Q: What are the two sequences?

A: The target is a DOMON-like domain-containing protein from Rhodocyclales, possibly one domain of it: MSDLPTLHPLQPHAALPALAGLKLAAGFTWQTDGGLRLHYRLQGALDGLRLPPPARPEQTDGLWQHTCCEAFITEGAGSAYHEFNLAPSGAWAAYRFTDYRQRDTAWQPAAAPHISCRRDEDSLWLVADLPAPLLPAAPATASRLGLTAVIESRAGERSYWALQHAAPQADFHLSASFTLPLNRP

The starting design is a 63-residue minibinder: MAEREYTFEEFVEIAAERMGGLSREEAEKYARELGEKRGIDLDRVPESELNRYLSLLFHEFMH

Computed backbone of the complex, before any changes:
Amino acid sequence: MSDLPTLHPLQPHAALPALAGLKLAAGFTWQTDGGLRLHYRLQGALDGLRLPPPARPEQTDGLWQHTCCEAFITEGAGSAYHEFNLAPSGAWAAYRFTDYRQRDTAWQPAAAPHISCRRDEDSLWLVADLPAPLLPAAPATASRLGLTAVIESRAGERSYWALQHAAPQADFHLSASFTLPLNRP
Amino acid sequence: MAEREYTFEEFVEIAAERMGGLSREEAEKYARELGEKRGIDLDRVPESELNRYLSLLFHEFMH
Repeated sequence: MSDLPTLHPLQPHAALPALAGLKLAAGFTWQTDGGLRLHYRLQGALDGLRLPPPARPEQTDGLWQHTCCEAFITEGAGSAYHEFNLAPSGAWAAYRFTDYRQRDTAWQPAAAPHISCRRDEDSLWLVADLPAPLLPAAPATASRLGLTAVIESRAGERSYWALQHAAPQADFHLSASFTLPLNRP
Repeated sequence: MAEREYTFEEFVEIAAERMGGLSREEAEKYARELGEKRGIDLDRVPESELNRYLSLLFHEFMH
């Protein structure tokens, strides 16, 4: 018997207009091989949203400028963290930071995530499999996870969704937003 | 009642202050690009738009 993941509501940031009738939730499950599966559910009237079309599942910069799911995983209790951008098109990006927004430009991901995305009339499910080599190398007892999304309307308005927002402007990189403990395996 | 407006230089200073790891010069470059890309007049930023424009700047240019 497989269990559904626990999904946590994502909150829209107050500084930007909320898209009417939209609800987001996200969560994770550990895989037996040490990988991490991320789950995002978007529920509401999807026909008013701008969703990227299917694309090659390759590393692509700039995904954050359009509808995109994101995850932030700390390297233990330290200041370093990784960001994953996971688009409904299947395109992705992965970055490492040594401290708040201090990009480590020499770092490259050791593996690629796999994204699957399924859309019904009133829901979109995005599942991203992060293989173990893609996760921060230190299996750390104090790692934390931030889950966020950018949702773009057809009119070009954007809303910014996170487990928790910690600033007057939308800023997904603040460590106070990484609210989920990510212990084990 | 008239709403406070920020000048371009004030907007850039706020962006640099709130966005750690970004120099004043980088904040200015991104603010100019934001204004050009979105057609936004960043010489006169209403207080009610400040956090929205900062959110756009952070998101579009800071990953």

Q: Where do they meet?

A: The binder's third helix and tail lie against target Leu16, Trp64, Arg158, Tyr160 and the loop from Pro168 to Phe172, with Glu83 and Arg101 near the tail. Binder Arg18, in the first helix, also reaches that loop. All structures and binding effects here come from computation, and none is measured. Every substitution is in the binder, and each trial builds on the current lead and is compared with it.

Q: The first trial is F58N. In the third helix, Phe58 rests against target Gln169 and Asp171. What happens?

A: Predicted affinity increases, and this becomes the current lead. Asn58 hydrogen-bonds to target Arg101 and the backbone of Ala170. These polar surroundings probably suit an amide, which can both donate and accept hydrogen bonds, better than a nonpolar ring.

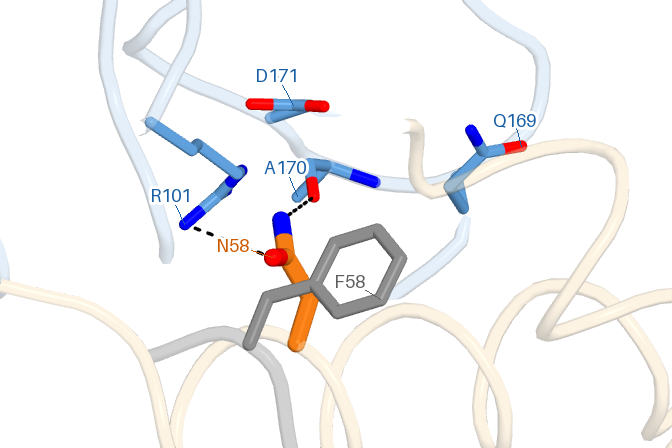
F58N with target Arg101, Gln169, Ala170 and Asp171, showing the old side chain in gray, the new one in orange and the target in blue. Dashes in these pictures mark polar contacts in a single prediction; the text counts only contacts that most of the models share.

Q: What about R52Y+S55Y, in the same helix? Both original residues touch target Leu16, and Ser55 also sits against Ala170, hydrogen-bonding to its backbone.

A: The predicted effect is strongly negative, and no reliable bound arrangement emerges. A tyrosine may be too large for the space Ser55 occupies, although the paired change leaves the blame unassigned.

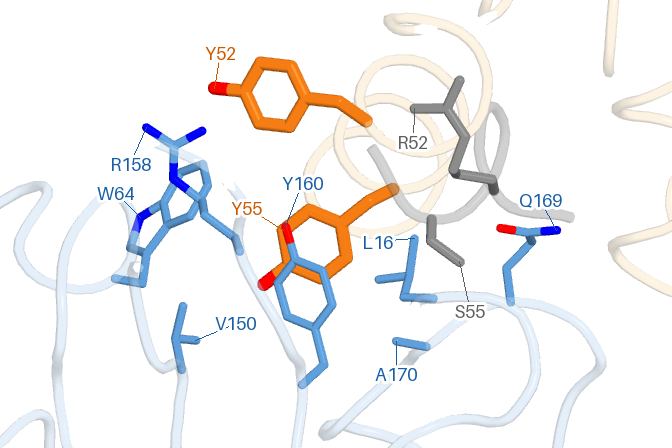
R52Y+S55Y near target Leu16, Tyr160 and Ala170.

Q: In the current lead, third-helix His59 contacts target Trp64, Val150, Arg158 and Tyr160, hydrogen-bonding to Tyr160 and the Trp64 backbone. How does H59A fare?

A: It is expected to hurt. Ala59 still touches Tyr160 and bonds to Trp64 through its own backbone, but the other contacts disappear. A methyl group probably leaves too much of this largely hydrophobic pocket empty.

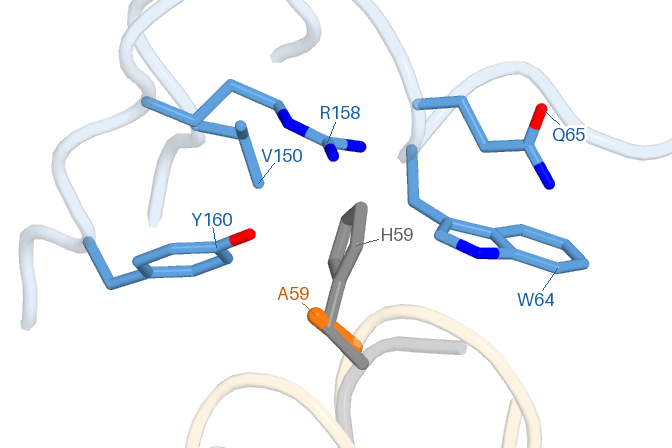
H59A among target Trp64, Val150, Arg158 and Tyr160.

Q: And H59E, replacing the same ring between target Trp64 and Tyr160?

A: Predicted affinity decreases sharply, and the binder cannot be placed with confidence. Target Arg158 is nearby, but it probably cannot repay the cost of stripping water from a carboxylate among aromatic and aliphatic side chains.

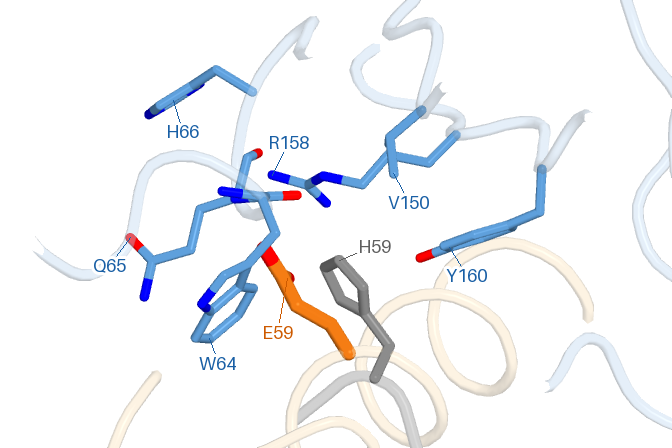
H59E beside target Trp64, Arg158 and Tyr160.

Q: Next is S55Y+E60M. Ser55 sits against target Leu16 and Ala170, while Glu60, at the end of that helix, only grazes Trp64 in the current lead. What is the result?

A: This variant is predicted to bind far more weakly, with no dependable model of the complex. Both trials containing Tyr55 share this outcome, which suggests crowding at that position, but neither tests it alone.

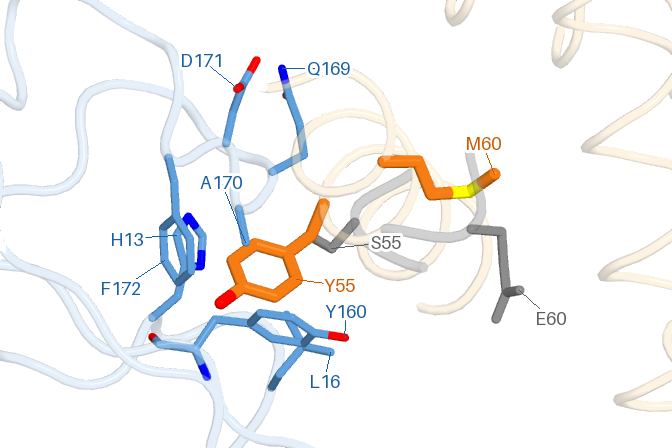
S55Y+E60M overlaid on the earlier design's pose, near target Leu16, Tyr160 and Ala170.

Q: Asn58 hydrogen-bonds to target Arg101 and the Ala170 backbone. What does N58D do?

A: It is expected to hurt badly, and the binder's placement becomes uncertain. Aspartate has nearly the same shape as asparagine, but it cannot donate a hydrogen bond to a backbone carbonyl, and it brings negative charge near target Asp171. Either could outweigh any attraction to Arg101.

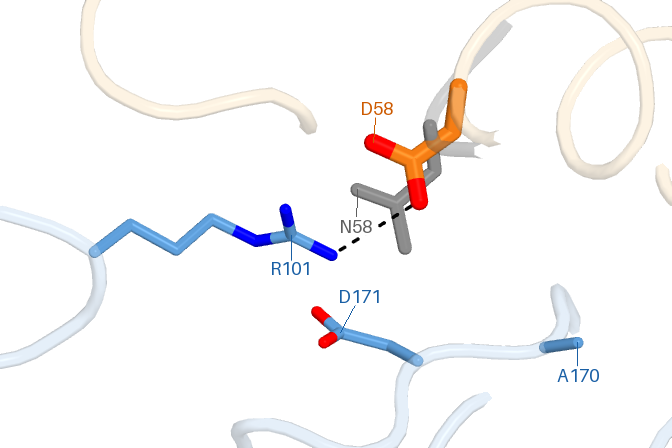
N58D with target Arg101, Ala170 and Asp171.

Q: Gly20, in the loop after the binder's first helix, just brushes target Tyr100. How does G20L compare?

A: The predicted effect is negative. Leu20 does settle against Tyr100, so the contacts do not explain the decline. Glycine allows backbone angles that are costly for leucine, and the loop may need that freedom.

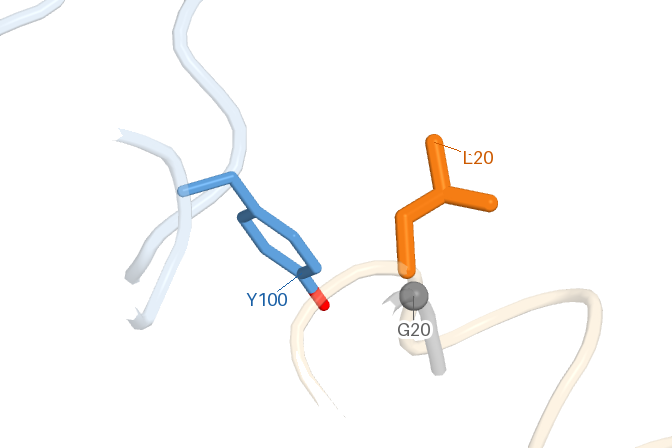
G20L next to target Tyr100.

Q: What happens with H59D, at the histidine that contacts target Trp64, Val150, Arg158 and Tyr160?

A: A large decrease in affinity is predicted, with no trustworthy binding position. As with glutamate, the likely problem is a charge in a greasy pocket, and the short aspartate would also fill less of it.

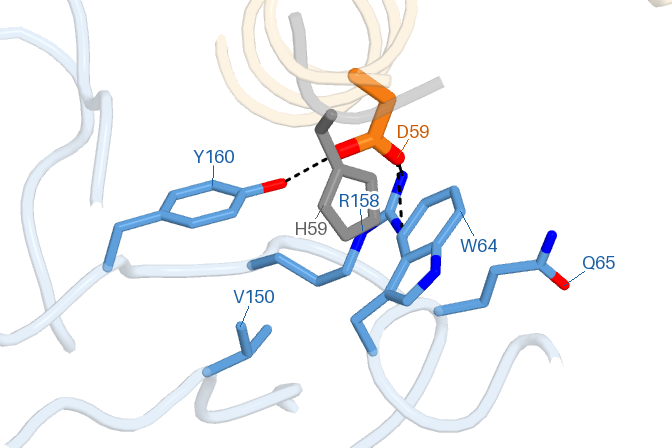
H59D among target Trp64, Val150, Arg158 and Tyr160.

Q: Arg18 lies along target Gln169 and hydrogen-bonds to it, while Arg52 leans on target Leu16. What comes of R18Q+R52Q?

A: The pair is predicted to bind more weakly. Gln18 keeps the hydrogen bond but loses the packing, and Gln52 still touches Leu16. The shorter reach or the loss of positive charge may matter, but the two substitutions cannot be separated.

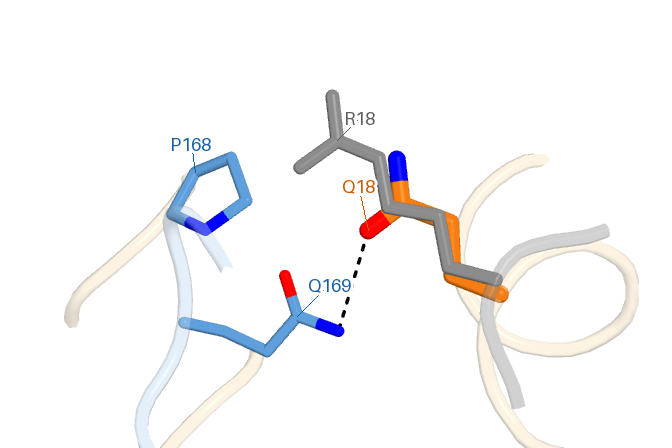
R18Q near target Pro168 and Gln169.

Q: Asn51, early in the third helix, rests on target Pro168. What is the effect of N51L?

A: The predicted effect is severely negative, leaving no credible docked structure. The Pro168 contact alone does not explain this, since leucine can pack well against proline. A small polar side chain may simply fit better beside this target loop.

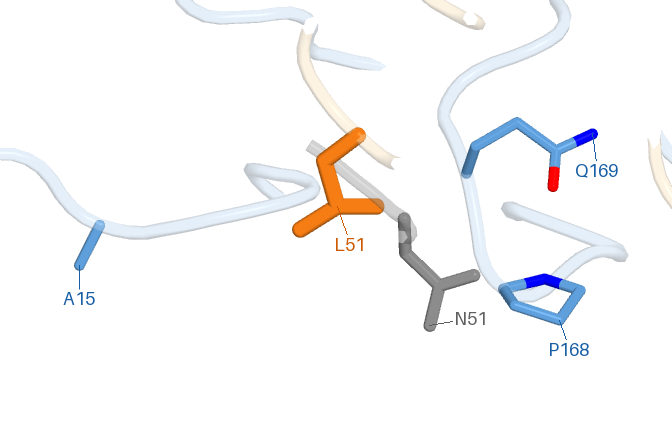
N51L with target Ala15, Pro168 and Gln169.

Q: In the third helix, Leu56 packs against target Leu16, and Glu60 lightly touches target Trp64. How does L56V+E60D do?

A: Predicted affinity decreases. Asp60 forms a salt bridge with target Arg158, but Val56 only skims Leu16, Arg158 and Tyr160. Binder Arg18 loses its packing on Gln169, and Asn58 now bonds to Arg101 through its backbone instead of its side chain. The looser fit may outweigh the salt bridge, though neither substitution is tested alone.

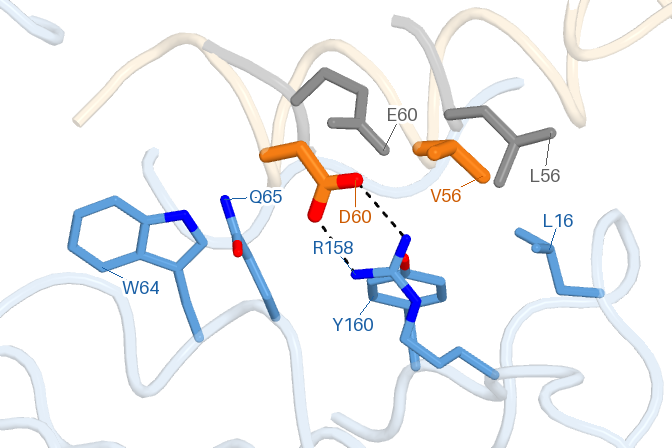
L56V+E60D near target Leu16, Trp64 and Arg158.

Q: His59 hydrogen-bonds to target Tyr160 and the Trp64 backbone, and also touches Val150 and Arg158. What about H59F?

A: It is expected to help, and it joins Asn58 in the current lead. Phe59 gives up the side-chain hydrogen bonds and packs against target Tyr160, Ala170 and Phe172, while its backbone bonds to Trp64. The pocket apparently values an uncharged ring that fills it more than it values histidine's polar groups.

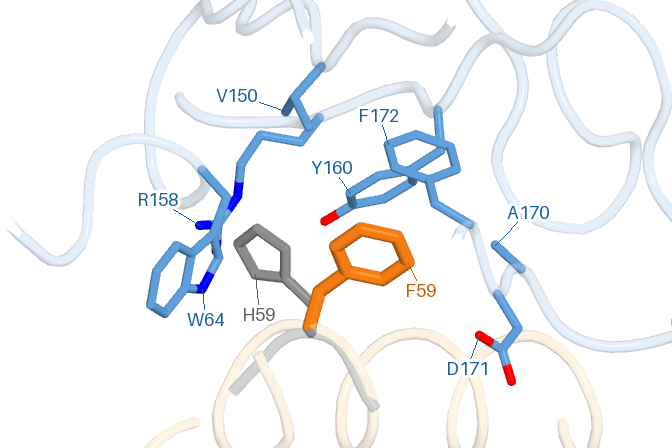
H59F among target Trp64, Tyr160, Ala170 and Phe172.

Q: Loop residue Gly21 makes glancing contact with target Gln102, and Arg38, in the second helix, sits near the like-charged target Arg158. What does G21L+R38H give?

A: It is predicted to bind much more weakly, and no convincing complex forms in the model. Histidine should ease the repulsion, so that contact offers no explanation. Losing a loop glycine may strain the binder, but either substitution could be responsible.

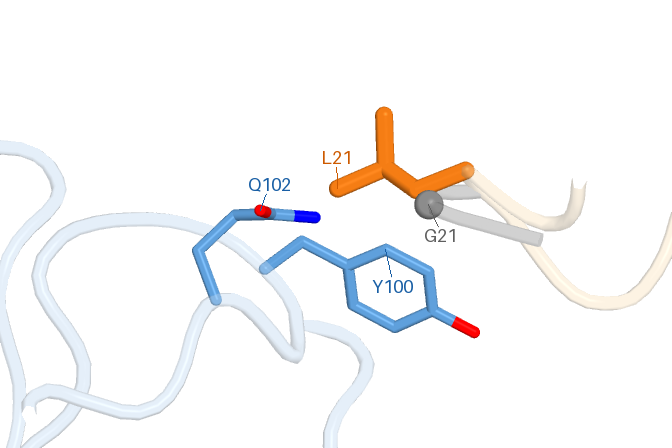
G21L overlaid on the earlier design's pose, beside target Tyr100 and Gln102.

Q: Arg52 lies against target Leu16. How does R52L turn out?

A: The predicted effect is negative. Leu52 touches the same residue, so the contacts leave the difference unexplained. Arginine's long stem may already supply enough packing, while its charged tip suits the surrounding water.

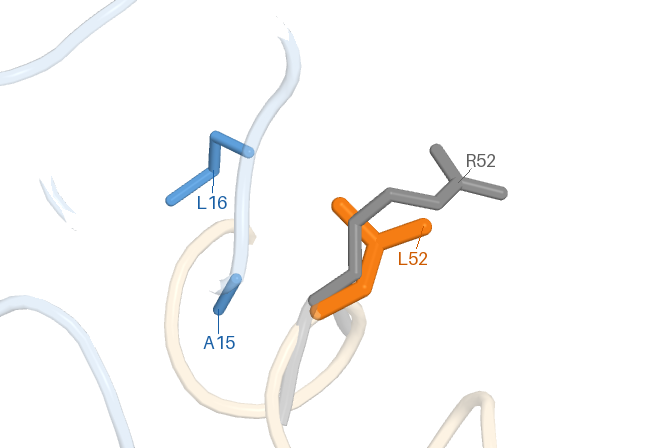
R52L beside target Ala15 and Leu16.

Q: Phe59 nestles against target Tyr160, Ala170 and Phe172. What follows from F59K?

A: Predicted affinity decreases steeply, and the binding geometry is unresolved. Lysine would bring a positive charge into the hydrophobic pocket, close to target Arg158. Taken with the acidic variants, this suggests the pocket resists either sign of charge.

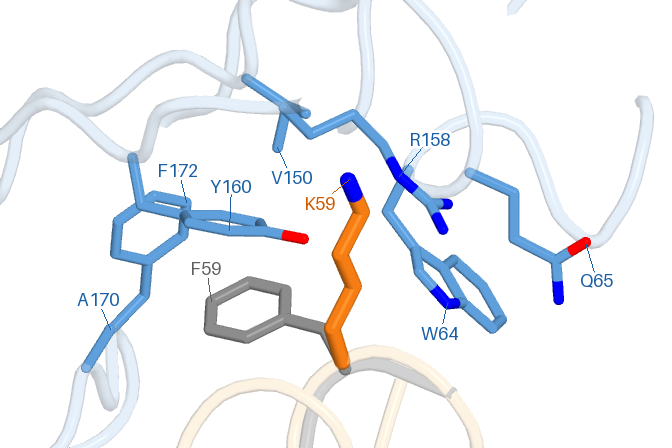
F59K overlaid on the earlier design's pose, among target Arg158, Tyr160 and Phe172.

Q: E33L+R38K alters the second helix, where Glu33 has no consistent target contact and Arg38 is close to target Arg158. What is the outcome?

A: The predicted effect is positive, and both substitutions enter the current lead. Leu33 makes no lasting target contact either, and Lys38 remains near Arg158. Elsewhere, the Phe59 backbone gains a hydrogen bond to target Gln65, and binder His63 packs against target Phe97. The benefit may be indirect, through how the helices settle, and neither substitution can be credited alone.

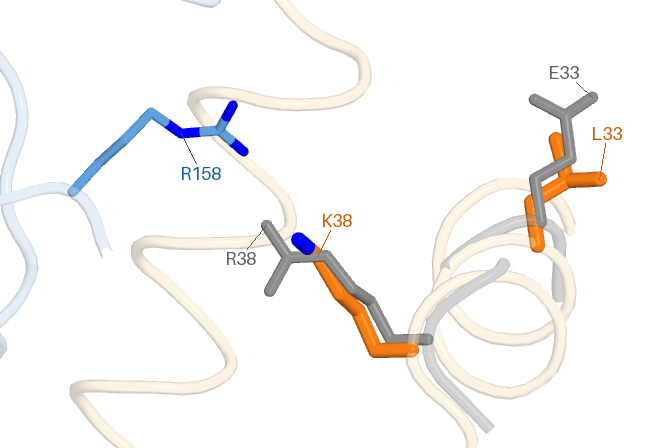
E33L+R38K, with target Arg158.

Q: In this lead, Leu56 has only light contact with target Leu16. What does L56N do?

A: It is expected to hurt greatly, with no well-defined bound position. So faint a contact hardly explains that. Leucine may support the binder's own packing, and it favors a helix more than asparagine does.

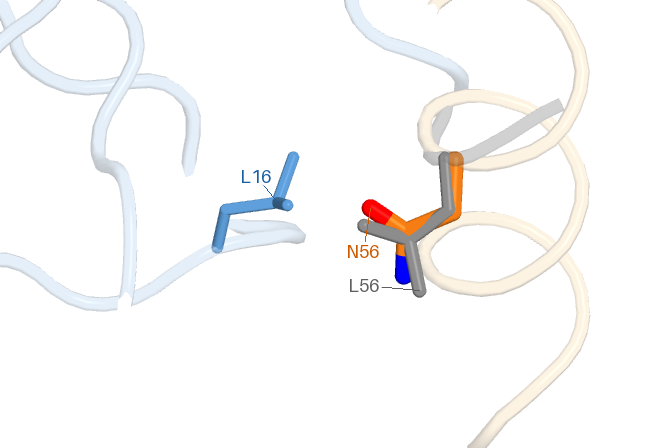
L56N overlaid on the earlier design's pose, next to target Leu16.

Q: Lys38 is near target Arg158, and Met62, in the binder's tail, rests on target Arg101. How does K38R+M62P compare?

A: The variant is predicted to bind more weakly, so the current lead stands. Arg38 still faces a like charge, and Pro62 has no stable target contact. Binder His63 loses its packing on Trp64 and its hydrogen bond to Glu83, and the Phe59 backbone loses its bond to Gln65. Proline's rigid backbone may misdirect the tail, although the return to arginine could contribute.

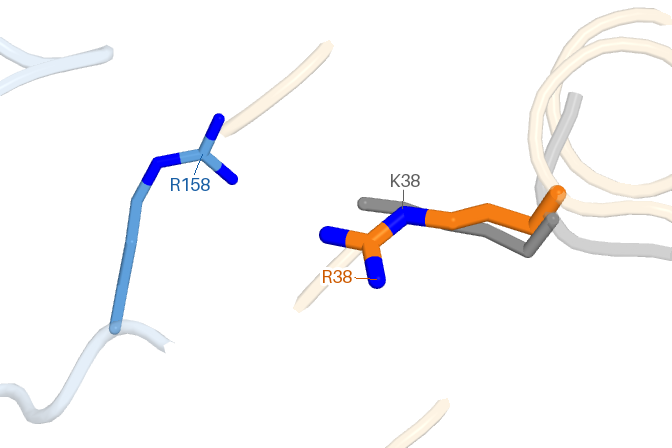
K38R beside target Arg158.

Q: Which design is best overall?

A: The one carrying E33L+R38K+F58N+H59F. It has a confidently modelled interface and is predicted to bind far more tightly than the starting design.

Its sequence is: MAEREYTFEEFVEIAAERMGGLSREEAEKYARLLGEKKGIDLDRVPESELNRYLSLLNFEFMH

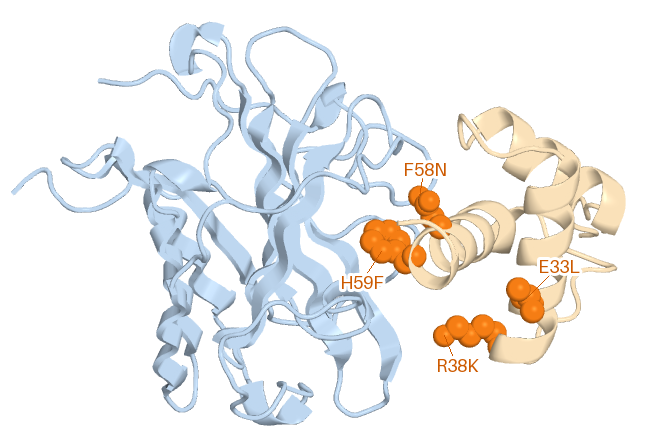
The whole final complex, with the target in pale blue, the binder in pale orange and side chains that differ from the start as orange spheres.

Q: What does this target want from a binder?

A: The predictions favor an interface carried by the third helix and tail. Binder position 59 does best with a nonpolar aromatic ring against target Tyr160, Ala170 and Phe172, and position 58 with a neutral amide linking target Arg101 and the Ala170 backbone. Around them, the best model keeps small polar Asn51 and Ser55 against the target loop, Arg52 on target Leu16, Arg18 on target Gln169, and leucine at 56. Binder Glu60 pairs with target Arg158, Met62 lies on target Arg101, and His63 packs against target Trp64, Tyr95 and Phe97 while hydrogen-bonding to Glu83. Leu33 and Lys38 are favored as a pair.

The predictions argue against a charged or tiny side chain at 59, aspartate at 58, asparagine at 56, and leucine at 20, 51 or 52. Tyrosine at 55, leucine at 21 and proline at 62 also look unfavorable, though each appears only alongside another substitution.